# Fitting a nanobody to an acidic, greasy patch on a RraB-like protein

The difficulty with this site is that it is two things at once. One face of a helix offers apolar side chains edged with acids and a histidine, and beside it runs an exposed strand with more acids nearby. A binder has to bury grease without stranding charge, and also pair with the strand's backbone.

The target is a regulator of ribonuclease activity B domain-containing protein from Sphingomonas, and the binder is a nanobody. Every structure and every outcome below is computed; nothing here has been measured.

Target sequence: MTDEQLAEHFAEDDTLLEHLAGDGDRHEIPRDVDVGFVGDPEKLEALADALEAQGWDADEVYEGDDGEHVLEVVREQAITRELIHALTAGMLQIAEKYGVTYDGWGCHLEAGTDH

Starting nanobody: QVQLQESGGGLVQAGGSLRLSCAASGNKAKLYMMGWYRQAPGKERELVASILTSGSWIYADSVKGRFTISRDNAKNTVYLQMNSLKPEDTAVYYCAAASEDDLDSTGLSGSSLPYWGQGTQVTVSS

Predicted complex (target, then binder):
């Protein structure tokens, strides 16, 4: 992963965070954050074990609509810019180590319950 | 210069499923973000789901676990698979999109996106 490729991922993260903020998201409020990976199912299962050891909840590997196998993991966290950049960098690194592809992160909009 | 065309709406009974499609055309080079918003009569337009070219996504809390957004970058098309539909999902569903340059503007909310489809009606009967 080159520094330029990492910066492109961070720019994508910033875009999503700005979109969320424009729709009223309060980034500091923890919520479930999902991370996706695609690749060989045996490698995804090994990755799931490694991420569970780090405190992520991993779903069963499944075959998606396009025939690619998918792993999704979830953990509760805030989505401040600093935290999301750390998440993205860490997930790109571990995906490379396990020979699978990082497929982005997602969450629900969290505007809080009180004005 | 970008035109968005929704399809796949209709009438369905509660518990049913629909799949919406939104095809983008025009001479804009790339759309960075595509998404679905909905508006019921007398209510404000609200986010349903958004997806980036990178694969990152957002869902409204009310549709989490029931709706799935996906994207075919080769066809410039975004899909919304809607399962376990409820009467409160009844609304006009709009496709919306922005390019990278458009996301730098003030008002980065869903209502500020520069490209919108004409909408497709989804009606869920009880």
């Amino acid at each position: 992963m080159t520094d330029e490729q990492l910066a492109e991922h961070f720019a994508e993260d910033d875009t999503l965070l700005e979109h969320l903020a424009g729709d009223g998201d309060r980034h500091e409020i923890p919520r479930d954050v999902d991370v996706g990976f695609v690749g060989d199912p045996e490698k995804l299962e090994a990755l799931a074990d490694a991420l569970e050891a780090q405190g992520w909840d991993a779903d069963e590997v499944y075959e998606g609509d396009d025939g690619e196998h998918v792993l999704e993991v979830v953990r509760e966290q805030a989505i401040t810019r600093e935290l999301i950049h750390a998440l993205t960098a860490g997930m790109l690194q571990i995906a490379e180590k396990y020979g699978v592809t990082y497929d982005g992160w997602g969450c629900h909009l969290e505007a809080g319950t009180d004005h | 210069q970008v035109q968005l065309q929704e399809s796949g709406g209709g009438l369905v009974q509660a518990g049913g499923s629909l799949r919406l499609s939104c095809a983008a055309s025009g001479n804009k080079a790339k759309l960075y973000m595509m998404g679905w918003y909905r508006q019921a009569p007398g209510k404000e337009r609200e986010l349903v789901a958004s997806i980036l070219t990178s694969g990152s996504w957002i869902y409204a809390d009310s549709v989490k676990g029931r709706f799935t957004i996906s994207r075919d970058n080769a066809k410039n098309t975004v899909y919304l698979q809607m399962n376990s539909l409820k009467p409160e999902d009844t609304a006009v569903y709009y496709c919306a999109a922005a390019s990278e340059d458009d996301l730098d503007s003030t008002g980065l909310s869903g209502s500020s996106l520069p490209y919108w489809g004409q909408g497709t009606q989804v009606t869920v009967s009880s």

Numbers run sequentially along each chain as shown, not in an antibody scheme. In the starting model, binder CDR2 does most of the work: Leu52 and Ile58 lie against target Leu16, while Trp57 and Tyr59 pair backbone to backbone with the target strand at Trp105, Cys107 and Leu109. Binder Lys64 forms a salt bridge with target Asp32. This design is the first incumbent.

## The CDR2 turn, near Glu12 and Asp103

The first variant carries two mutations, threonine 53 to proline and glycine 55 to asparagine. In the incumbent, Thr53 only grazes target Glu12, and Gly55 sits close to Asp103 without a firm contact.

According to the prediction, the pair makes the binder better at holding the target, so both mutations are kept. Asn55 now hydrogen-bonds to Asp103, while Pro53 touches Glu12 as lightly as before. A polar side chain facing an acid is the likely gain, though proline's share can't be separated.

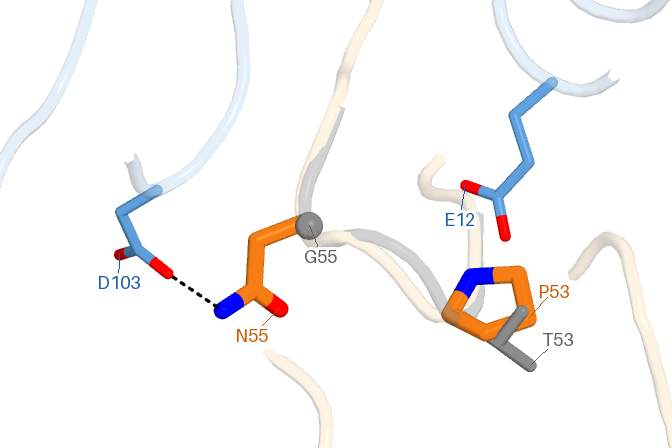
Threonine 53 to proline and glycine 55 to asparagine, near target Glu12 and Asp103, with old side chains gray, new ones orange and target residues blue. Throughout, dashed lines are the polar contacts of just the one model drawn; the text follows the consensus of the predictions, so the two can differ.

## The CDR2 strand, between helix and target strand

Next is isoleucine 58 to valine. Ile58 packs against target Leu16, His19 and Leu20.

Under this variant, interaction with the target is predicted to be strongly favoured, and Val58 joins the incumbent. It keeps Leu16 and Leu20, gives up His19 and picks up Leu109. The likely reason is size: valine is one carbon smaller and may settle better in a tight apolar spot.

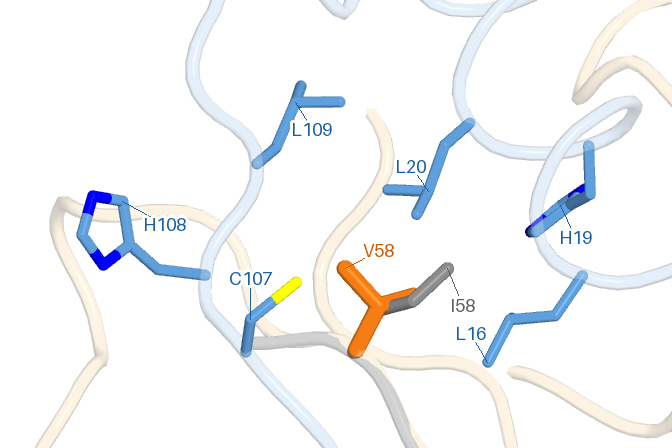
Isoleucine 58 to valine, with target Leu16, His19, Leu20, Cys107, His108 and Leu109.

Now leucine 52 to glycine. Leu52 rests on target Leu16.

The mutation renders the binder far less potent at binding the target, by prediction, and the incumbent stays. Gly52 makes no lasting contact, and neighbouring Ser50 and Ser54 lose their hydrogen bonds to His19 and Glu12. Binder Met33 moves onto Leu16, but that doesn't appear to compensate. Glycine has no side chain to bury there, which probably explains much of the loss.

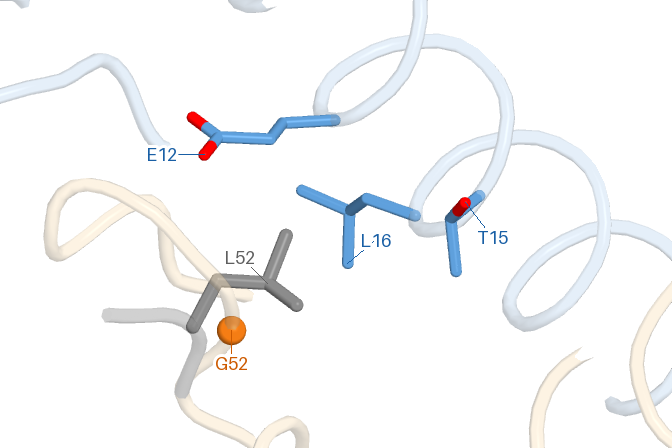
Leucine 52 to glycine, with target Glu12, Thr15 and Leu16.

The following variant pairs serine 56 to leucine with tryptophan 57 to phenylalanine. Ser56 hydrogen-bonds to the backbone of target Trp105 and packs on its side. Trp57 covers Asp34, Gly106 and Cys107 while its backbone pairs with Trp105 and Cys107.

The pair is likely an improvement, on the model's reckoning, and it becomes part of the incumbent. Leu56 gives up the hydrogen bond but reaches Glu12, Leu16 and Trp105. Phe57 keeps the backbone pairing and packs on Asp34, Trp105 and Gly106. Extra apolar surface at 56 may help, but the two mutations were only tried together.

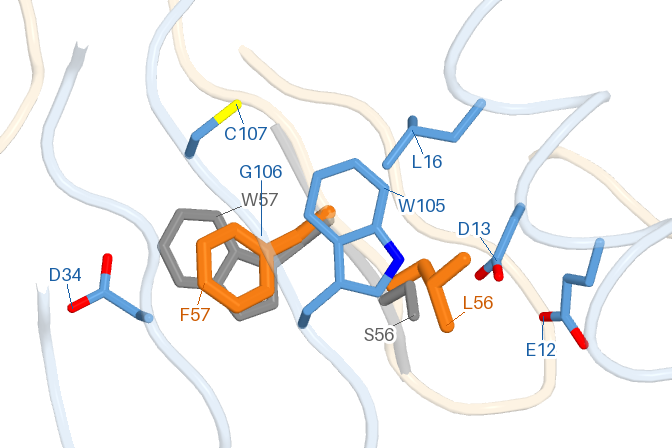
Serine 56 to leucine and tryptophan 57 to phenylalanine, with target Glu12, Asp13, Leu16, Asp34, Trp105, Gly106 and Cys107.

## CDR3, beside Gly22

Serine 109 to arginine moves to the other side of the interface, where Ser109 sits on target Gly22.

According to the prediction, this mutation makes the binder no better or worse at holding the target, so serine stays. Arg109 still packs on Gly22 and forms no salt bridge, despite Glu18 and Asp23 being nearby. Its charge seems to go unused.

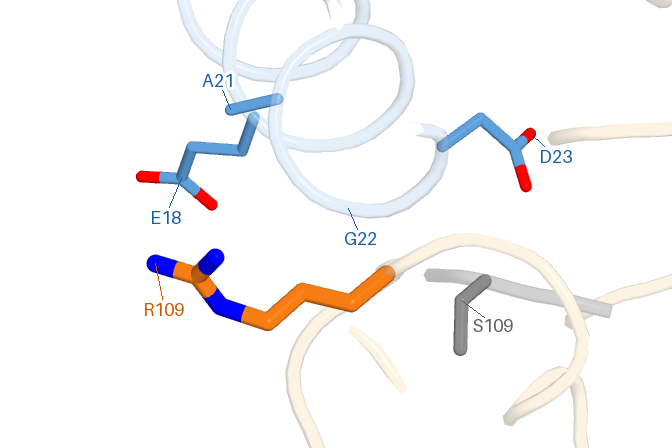
Serine 109 to arginine, with target Glu18, Ala21, Gly22 and Asp23.

## CDR2 again, over Leu16 and Trp105

Leucine 52 to proline returns to a familiar position. In the current incumbent, Leu52 covers target Glu12, Thr15 and Leu16.

Under this variant, interaction with the target is predicted to be strongly disfavoured, and leucine is retained. The model can't place the variant reliably, so its contacts can't be read. Proline is rigid and lacks a backbone NH, which may disturb this strand as well as shrink the apolar contact.

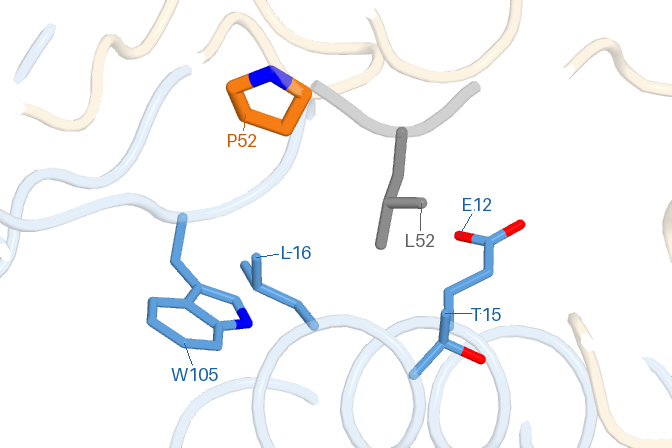
Leucine 52 to proline, with target Glu12, Thr15, Leu16 and Trp105.

Another double variant combines leucine 56 to tyrosine and valine 58 to leucine. Leu56 packs on target Glu12, Leu16 and Trp105; Val58 packs on Leu16, Leu20, His108 and Leu109.

Together they render the binder far less potent at binding the target in the computed ranking, and neither is adopted. Tyr56 actually touches more, adding Asp13 and Gly104. Leu58 regains His19 but loses His108 and Leu109. Contact counts alone don't explain the drop; both new side chains are larger, so crowding is a fair guess, with the blame unassigned.

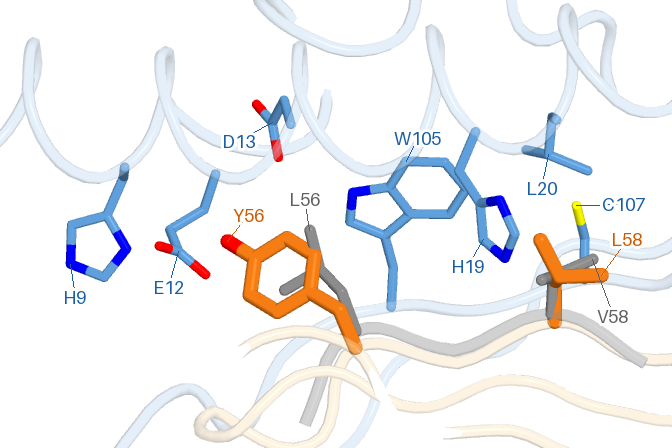
Leucine 56 to tyrosine and valine 58 to leucine, with target His9, Glu12, Asp13, His19, Leu20, Trp105 and Cys107.

## The CDR3 glycine and the CDR1 side chain over His19

Glycine 110 to asparagine comes next. Gly110 lies near target Asp23 with only a faint contact.

This one is likely a wash, as modelled, and glycine stays. Asn110 does pack on Asp23, but binder Leu108 loses its backbone hydrogen bond to His19. The gain and the loss may simply offset each other.

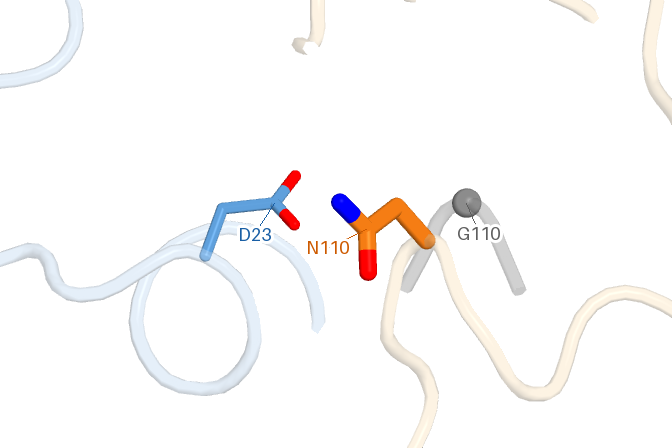
Glycine 110 to asparagine, with target Asp23.

Methionine 33 to leucine changes CDR1, where Met33 packs on target His19.

According to the prediction, the mutation makes the binder better at holding the target, and Leu33 enters the incumbent. It packs on the same histidine, while binder Leu103 and Leu108 gain contacts with Thr15 and Glu18. Leucine is less flexible than methionine, so it may lose less freedom on burial.

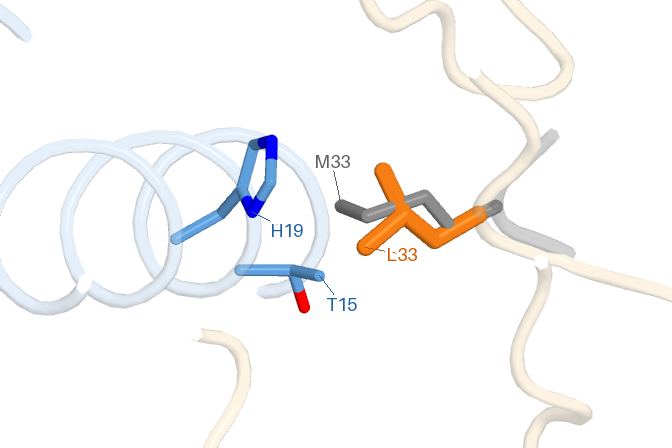
Methionine 33 to leucine, with target Thr15 and His19.

## Around Glu12, Asp23 and His19

Two mutations arrive together: serine 54 to asparagine and, once more, glycine 110 to asparagine. Ser54 hydrogen-bonds to target Glu12 through both backbone and side chain, and Gly110 makes a backbone hydrogen bond to Asp23.

Under this variant, interaction with the target is predicted to be disfavoured, and both positions revert. Asn54 keeps a side-chain hydrogen bond to Glu12 and packs on it, but the backbone one goes. Asn110 loses its bond to Asp23 and merely brushes Gly22. Those lost backbone bonds are a plausible cause, though the pair can't be split.

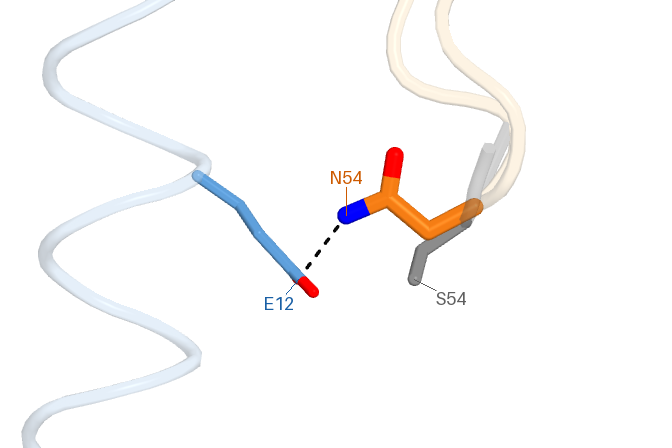
Serine 54 to asparagine, with target Glu12.

Phenylalanine is then tried at position 33, replacing the leucine that packs on His19.

Leucine 33 to phenylalanine renders the binder neither more nor less potent at binding the target, the model suggests, so leucine remains. Phe33 still covers His19. Binder Leu47 swaps Asp23 for His19, and Val58 and Leu108 each drop a contact. The aromatic ring suits the histidine, but seems to add nothing overall.

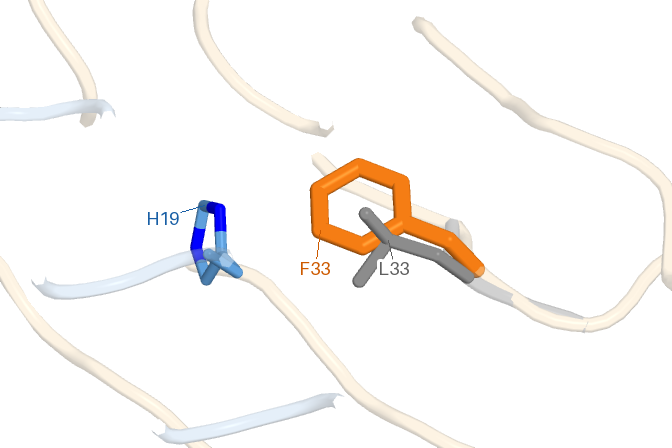
Leucine 33 to phenylalanine, with target His19.

## Across the three loops

Leucine 56 to threonine is paired with serine 109 to histidine. Leu56 covers target Glu12, Leu16 and Trp105, and Ser109 packs on Gly22.

The pair is likely a serious setback, by prediction, and is not carried forward. Thr56 gains a side-chain hydrogen bond to the backbone of Trp105 but loses Glu12, and Phe57 lets go of Asp34. His109 stays on Gly22. Losing apolar surface at 56 is the likelier cause, though histidine's part is untested on its own.

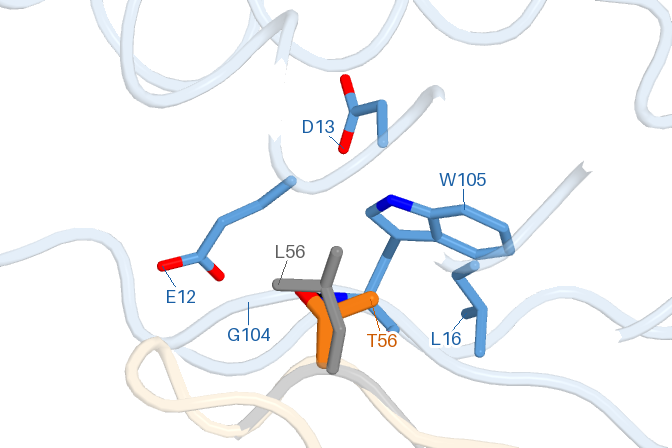
Leucine 56 to threonine, with target Glu12, Asp13, Leu16, Gly104 and Trp105.

The next variant joins tyrosine 32 to leucine and asparagine 55 to arginine. Tyr32 packs on target Glu12 and Thr15, while Asn55 hydrogen-bonds to Asp103.

According to the prediction, these mutations make the binder no better or worse at holding the target, and the incumbent stands. Arg55 forms salt bridges with Glu72 and Asp103, and its side chain also bonds to the backbone of Asp103 and Gly104. Meanwhile Leu32 keeps only Thr15, and Ser54 loses its backbone bond to Glu12. New charge pairing may be paying for losses over the helix.

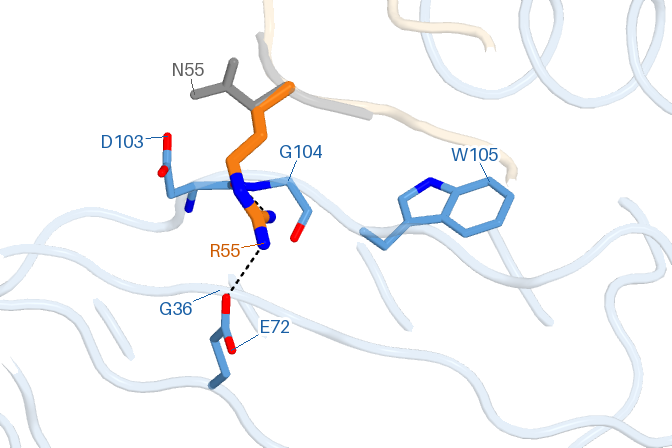
Asparagine 55 to arginine, with target Gly36, Glu72, Asp103, Gly104 and Trp105.

Leucine 52 to methionine comes with serine 109 to arginine. Leu52 packs on target Glu12, Thr15 and Leu16; Ser109 packs on Gly22.

Under this variant, interaction with the target is predicted to be disfavoured, so both are dropped. Met52 touches the same three residues, and Arg109 only skims Glu18 and Gly22. Nearby, Tyr32 loses Glu12 and Val58 loses Leu16. Methionine's flexibility may loosen the packing, but the arginine could contribute too.

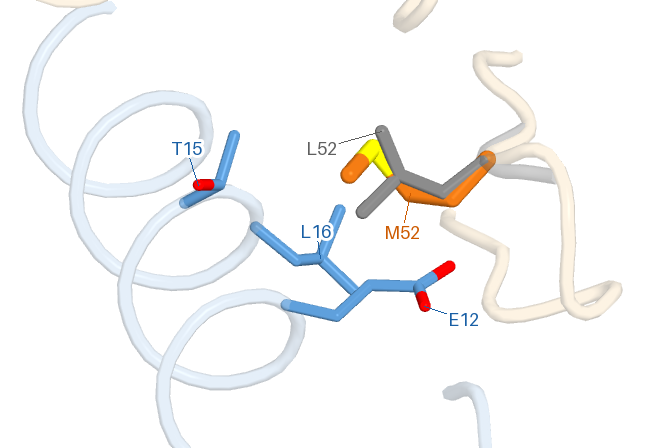
Leucine 52 to methionine, with target Glu12, Thr15 and Leu16.

Leucine 52 to tyrosine is combined with phenylalanine 57 to aspartate. Leu52 covers the same helix trio, and Phe57 packs on target Asp34, Trp105 and Gly106 while pairing with the strand.

The combination renders the binder far less potent at binding the target, as computed, and the incumbent is unchanged. The variant's placement is too uncertain to give contacts. An aspartate near target Asp34 would bring like charges together and remove apolar surface, a likely problem, but tyrosine's share is unknown.

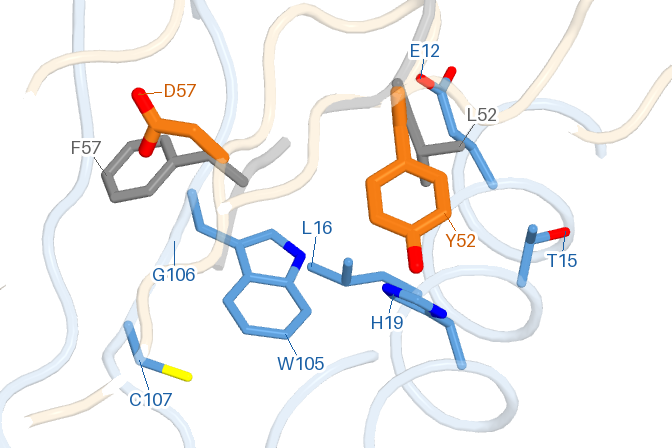
Leucine 52 to tyrosine and phenylalanine 57 to aspartate, laid onto the earlier design's pose, with target Glu12, Thr15, Leu16, His19, Trp105, Gly106 and Cys107.

## The final design

The overall best is the incumbent that gained Leu33. It differs from the start by Leu33, Pro53, Asn55, Leu56, Phe57 and Val58, and is predicted to bind far better than the starting design.

Final nanobody: QVQLQESGGGLVQAGGSLRLSCAASGNKAKLYLMGWYRQAPGKERELVASILPSNLFVYADSVKGRFTISRDNAKNTVYLQMNSLKPEDTAVYYCAAASEDDLDSTGLSGSSLPYWGQGTQVTVSS

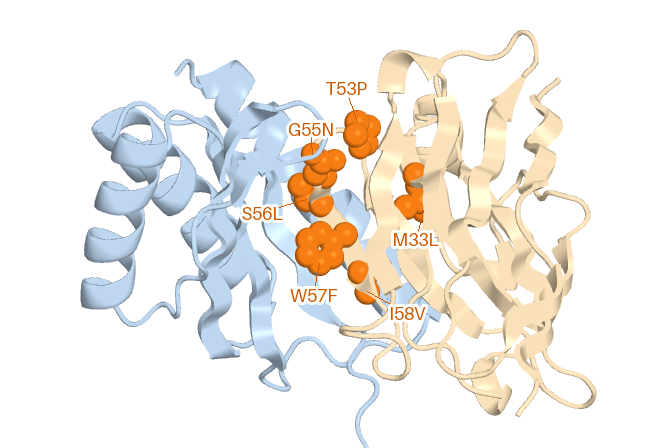
The whole final complex, target pale blue and binder pale orange, with the side chains that differ from the start as orange spheres.

## What this target wants from a binder

The predictions favor an apolar CDR2 core. Keep leucine at 52, over Glu12, Thr15 and Leu16: glycine and proline each fare far worse alone, and methionine and tyrosine appear only in losing pairs. Keep 58 compact, since valine beats isoleucine; leucine there is doubtful, having been tried only alongside Tyr56. Leucine at 56 and phenylalanine at 57 arrive as a winning pair. Tyrosine or threonine at 56, and aspartate at 57, all sit in pairs that lose badly.

At the turn, position 55 wants a polar or positive side chain facing Asp103. Serine at 54 looks worth keeping for its bonds to Glu12. At 33, leucine improves on methionine, and phenylalanine matches it.

CDR3 positions 109 and 110 tolerate arginine and asparagine respectively when changed alone, so they offer little leverage. Tyr59's strand pairing and Lys64's salt bridge with Asp32 persist in the final model but were never varied, so their importance remains an inference. Above all, avoid trading buried apolar surface for a lone hydrogen bond, and don't judge a variant by the number of its contacts.